User: An arginine on a strand, beside a loop and a helix, marks this site on a bacterial ABM domain-containing protein.
The target sequence is: MIQISGTIKLGRTIDAATRKAIVEMVRASRAEDGCLDYTFASDIADPDTLILFERWRDRAALDAHGQSEHMAEFQKVMAANPPQSRDLRIYETDDGQPLG
My starting minibinder, 85 residues long, is: MREERLRRAERNMERFERIAEEFMREEAPGDFKYEVYRYEDEDGYFAFIQVNDDRGNFYVFLFSAESGKLIKVWRNGELILRLRR

Here is the predicted structure of the unmutated complex.
């Protein structure tokens, strides 16, 4: 299983076009074969920072995601106003254990 | 033709990576990681290289995939270079 997680600092308030693109990206990504989780969230303490969390069955699923049409559409919208910073990490790991 | 434009973009991708690497070598010597994305709009095909350096900086490179030329560079969300398309 492959996890990707981290932060994307926009450095500005999320406009309507960016919000719409994020929602469409999340929904399309969740529908992909091999997508176990895909979520963008706002950091409550810093709402212009996005938190990204993804889990993929295997590398092939992740590679297909990177080549998807919804990824291309998402990047087109983000190219108009690139983020201030990005700190995303990739982990090859298991599914983990319930904490409680 | 869309297929011909896409093939031209693919041929240019290795060159784009080298241009970004050469820029980063002078801009921020050290290790870095990058990812490559492509997109198409009414103006053509484009490549988009996102780079994290080892000091917390984030760079974005925009290329015209059809011409093979660098168009823009951002550093930490600020446009630092603009060239003709």
How do they meet?

Advisor: That arginine, target R86, forms a salt bridge with binder E35 and hydrogen bonds with binder Q50 and N52. The binder's Y37, Y39, D41 and F48 lie against the target helix, its V60 and W74 meet target P82, and its F58 covers target P83 through R86. All structures and binding outcomes here are computed predictions, not laboratory measurements. Each step changes the parent, the best binder so far.

User: Would E35W+Y37M+F58P be worth keeping?

Advisor: No, predicted binding declines. The changes remove the charge that pairs with target R86, the ring against target M71 and Q75, and the ring along target P83 through R86. Proline may also disrupt the binder's third strand. The variant has no reliable placement, and no single change can be blamed.

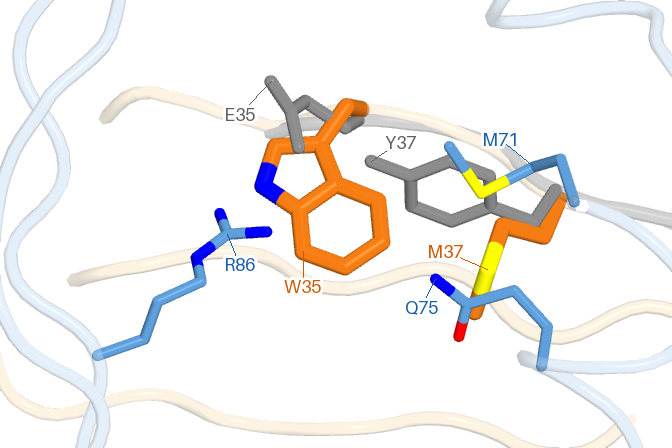
Y37M and E35W are overlaid on the parent's pose near target M71, Q75 and R86, with old side chains gray, new ones orange and target residues blue. These views use one predicted model apiece and draw its polar contacts as dashes; some don't hold up in repeat predictions, and the text doesn't count them.

User: Is Y39F+D41Y+W74T worth synthesizing for tighter binding?

Advisor: No, it is predicted to bind worse. In the parent, Y39 rests on target A72 and K76, D41 on target K76, and W74 on target P82. Both the helix and loop contacts are altered at once, and where the replacements sit is uncertain.

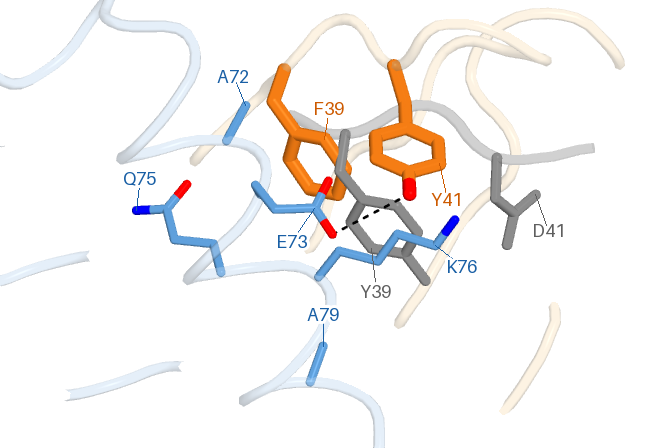
Y39F and D41Y are shown with target A72, E73, Q75, K76 and A79.

User: Should I expect N52D to boost binding?

Advisor: No, expect a decline. N52, on the binder's second strand, hydrogen bonds to both the backbone and side chain of target R86. Aspartate offers a complementary charge but loses the amide's hydrogen bond donor, which may be why this variant finds no dependable fit.

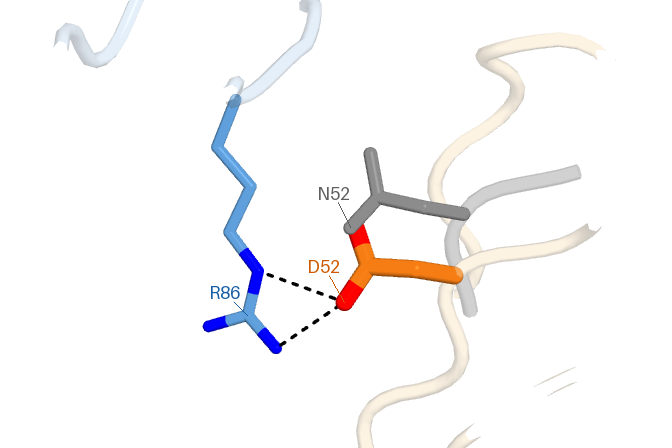
N52D is shown beside target R86.

User: Is E35F+Y39W+W74S favorable for binding?

Advisor: No, the prediction is unfavorable. This step gives up the salt bridge to target R86, enlarges the ring facing target A72 and K76, and leaves a small serine where tryptophan covers target P82. Any of these could matter, as the new contacts are unresolved.

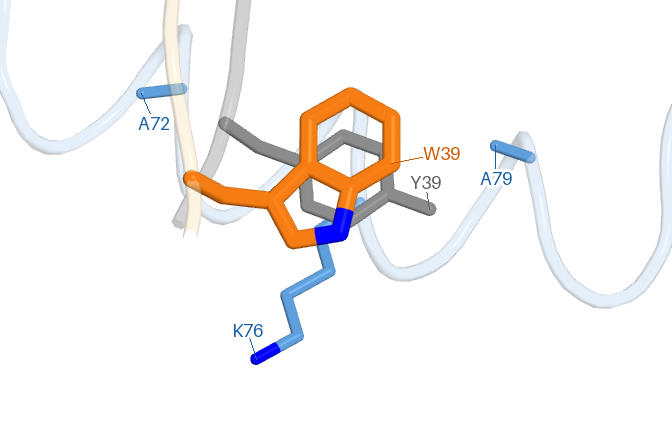
Y39W is shown with target A72, K76 and A79.

User: If I adopt E21D+F46P+Q50E, is it worth keeping?

Advisor: No, modelled binding declines. Binder E21 and F46 have no lasting target contact, while Q50 hydrogen bonds to target Q75 and R86. The variant cannot be placed with confidence. Glutamate may upset those bonds, or proline may distort the second strand.

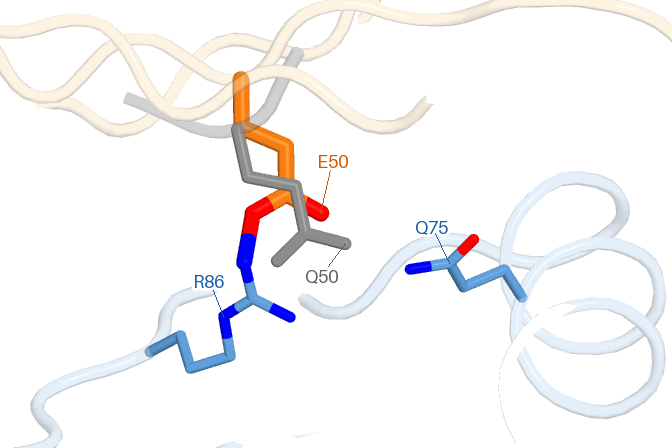
Q50E is shown with target Q75 and R86.

User: Is Y39F alone worth synthesizing?

Advisor: Yes, likely so: predicted binding improves, and it becomes the parent. The ring, on the first strand, keeps target A72 and K76 and also reaches target A79. Dropping the hydroxyl plausibly suits a patch of alanine methyl groups and lysine's hydrocarbon stem. The earlier loss with Y39F therefore seems to involve D41Y, W74T or both.

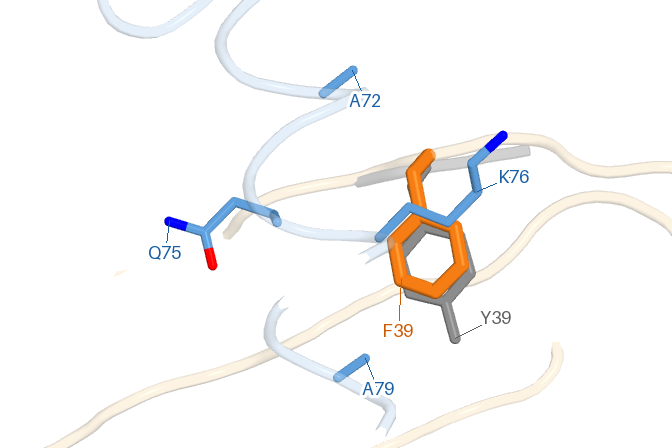
Y39F is shown with target A72, Q75, K76 and A79.

User: Should I expect a boost from D41Y+Q50Y+V51Y?

Advisor: No, expect a large decline. Binder D41 only grazes target K76, and V51 target R86, but Q50 bonds to target Q75 and R86. Losing that amide or crowding the sheet with tyrosines could be responsible, though no trustworthy arrangement emerges to show which.

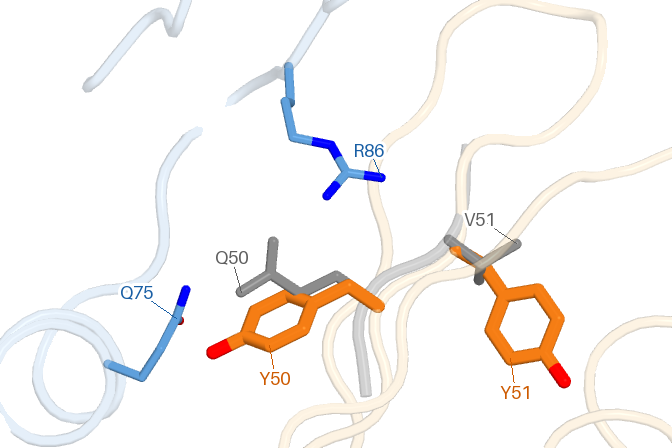
Q50Y and V51Y are overlaid on the parent's pose near target Q75 and R86.

User: Is N52D+V60A+W74H a favorable set of changes?

Advisor: Yes, it is predicted to be far better, and it becomes the parent. Binder D52 lies against target R86, with a salt bridge replacing the earlier hydrogen bonds. The smaller A60 and H74 still meet target P82, and binder F39 gains target Q75. Since N52D alone scores worse, reduced bulk around the proline may let the sheet settle better, but neither smaller residue is tested alone.

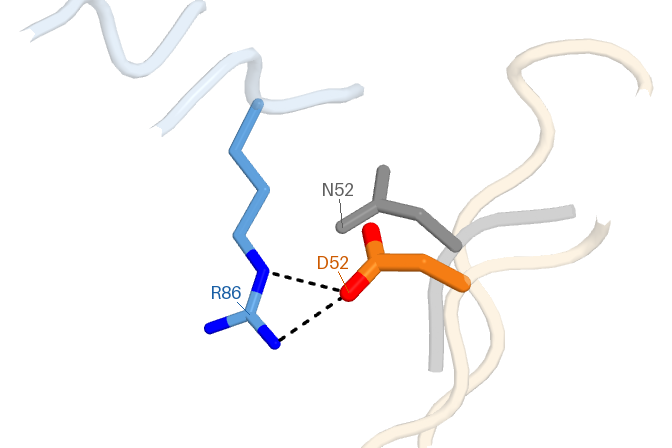
N52D is shown next to target R86.

User: Would I71L be worth keeping?

Advisor: Not especially; computed binding barely changes, so the parent stays. Neither isoleucine nor leucine at this fourth-strand position holds a contact with the target.

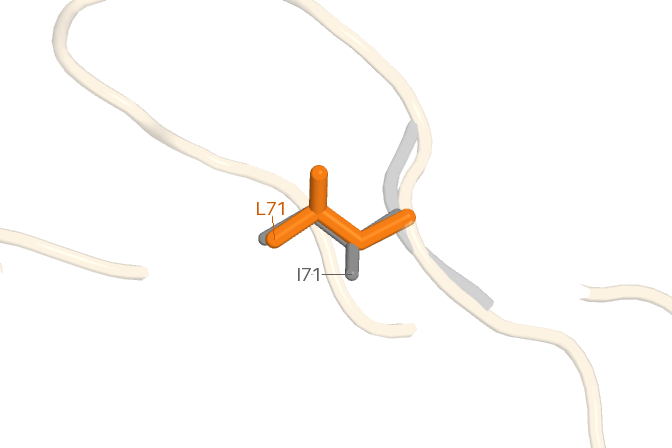
I71L is shown with no target residue close enough to draw.

User: Is F39L+G56E+L62I worth making for tighter binding?

Advisor: No, it is predicted to bind far worse. Binder F39 spans target A72, Q75, K76 and A79, whereas G56 just brushes target S85, and L62 target A79. Leucine may cover the helix less well than a flat ring, but the variant's position is uncertain and the other changes could contribute.

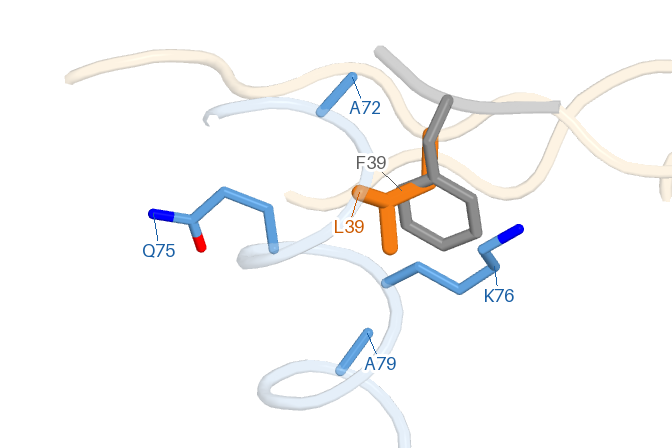
F39L is overlaid on the parent's pose near target A72, Q75, K76 and A79.

User: Should A60V+H74R+N76D boost binding?

Advisor: No, expect a steep decline. Binder A60 and H74 both rest on target P82, and the binder's loop residue N76 skims target P83 and Q84. A branched valine and a long, charged arginine may fit poorly around the proline, although there is no reliable complex to confirm it.

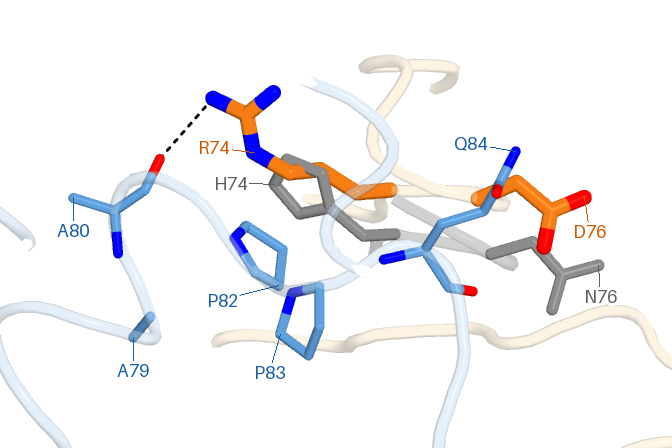
H74R and N76D are shown with target A79, A80, P82, P83 and Q84.

User: Is N57D+R82E+R84P favorable?

Advisor: It is predicted to be neutral, and the parent stays. These binder positions, in the third strand, fifth strand and tail, make no persistent target contact before or after, which probably explains their tolerance.

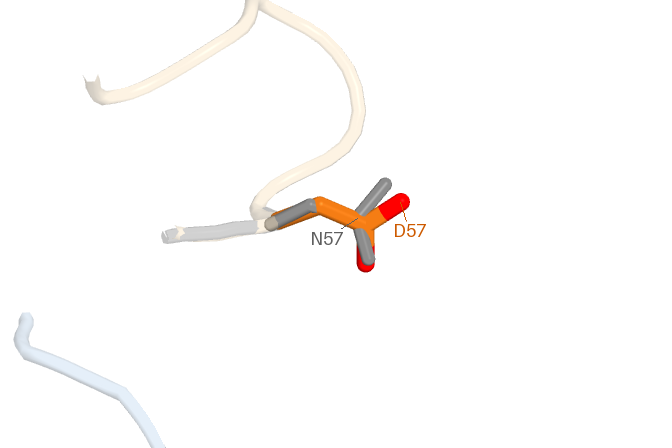
N57D is shown with no target residue near enough to draw.

User: Would K33Y+D52N+I71L be worth adopting?

Advisor: Yes, predicted binding improves, and all three changes carry forward. Binder Y33 lightly touches target R86 and L88, where lysine has no steady contact. Restored N52 trades its salt bridge for hydrogen bonds to target R86, including its backbone. Binder F58 picks up target S85, while binder E35 loses its salt bridge. L71 stays off the interface and is neutral alone, so the gain probably comes from one or both of the others.

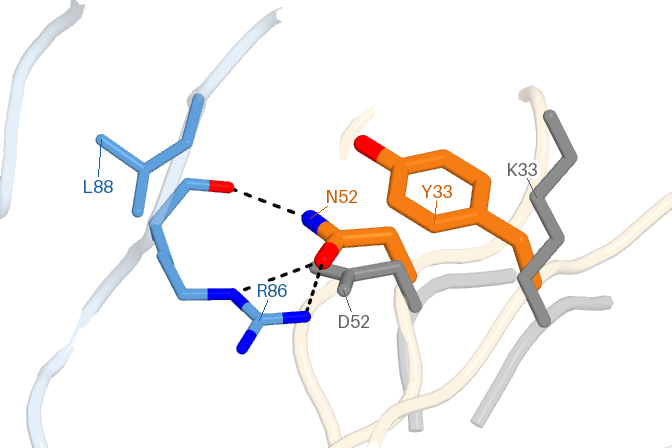
D52N and K33Y are shown with target R86 and L88.

User: Is A60F worth synthesizing?

Advisor: No, it is expected to bind far worse. Alanine on the third strand sits directly against target P82, and with phenylalanine the binder no longer docks convincingly. This lone change suggests there is too little room for a ring.

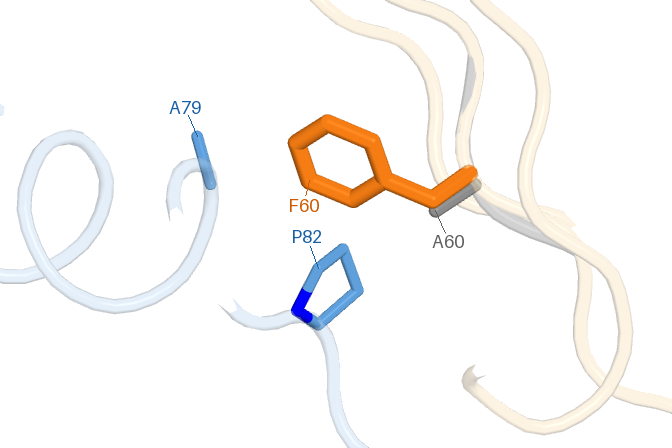
A60F is shown with target A79 and P82.

User: Should I expect N76D alone to boost binding?

Advisor: No, expect essentially no change, so it is not kept. Either side chain only grazes target P83 and Q84. That points toward A60V, H74R or both in the earlier steep decline, although the parent now differs.

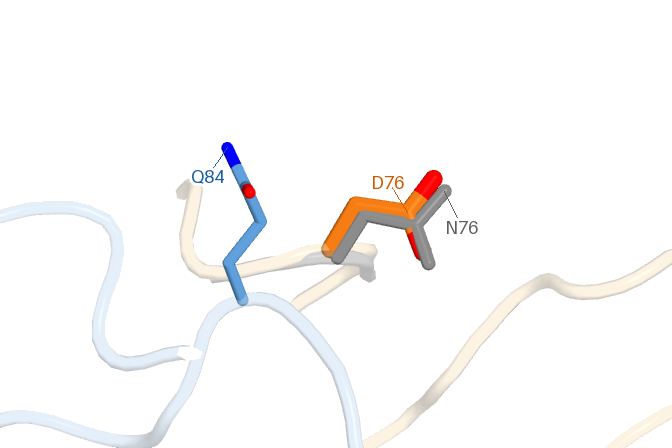
N76D is shown beside target Q84.

User: Is R15K+V36A+N52D favorable for binding?

Advisor: No, it is predicted to be unfavorable. Binder positions 15 and 36 have no steady target contact either way. Binder D52 and E35 both form salt bridges with target R86, yet the bond to its backbone disappears and binder F58 loses target S85. That backbone bond may matter more than charge pairing, though V36A could also weaken the sheet.

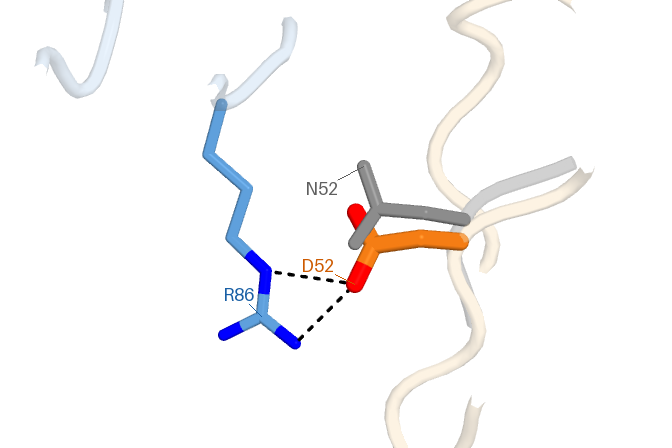
N52D is shown with target R86.

User: Which design is best overall?

Advisor: The parent carrying K33Y+Y39F+V60A+I71L+W74H, which is predicted to bind far better than the start, with a confidently modelled interface.
Its sequence is: MREERLRRAERNMERFERIAEEFMREEAPGDFYYEVYRFEDEDGYFAFIQVNDDRGNFYAFLFSAESGKLLKVHRNGELILRLRR

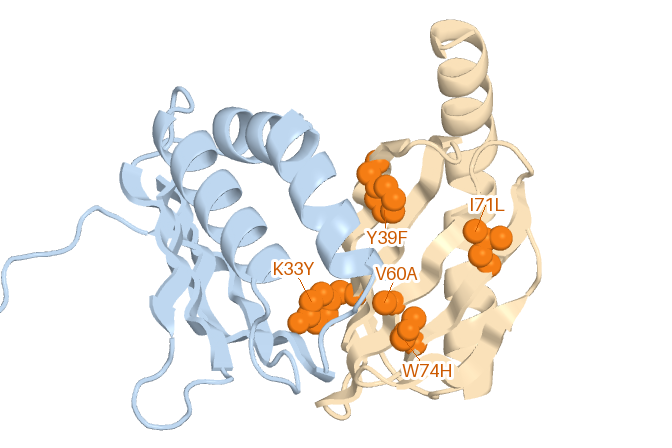
The whole final complex shows the target in pale blue and the binder in pale orange, with side chains that differ from the start as orange spheres.

User: What does this target want from a binder?

Advisor: The predictions favor a sheet that lays aromatic rings on the target helix: Y37 on target M71 and Q75, F39 across target A72, Q75, K76 and A79, and F48 on target M78, A79 and the nearby P82. Around that proline they favor a small A60 together with H74, while F58 follows target P83 through R86.

At target R86 they favor the amides Q50 and N52, although aspartate at 52 appears in one improved combination. Backbone hydrogen bonds from binder E40 to target K76, and from binder G77 to target P83, complete the interface.

They disfavor a bulky ring at binder position 60 and give no reason to add an acid just because it faces arginine. Less certainly, since those changes come in groups, they also disfavor prolines in the strands, replacing Q50, and losing the rings at 37, 39 or 58.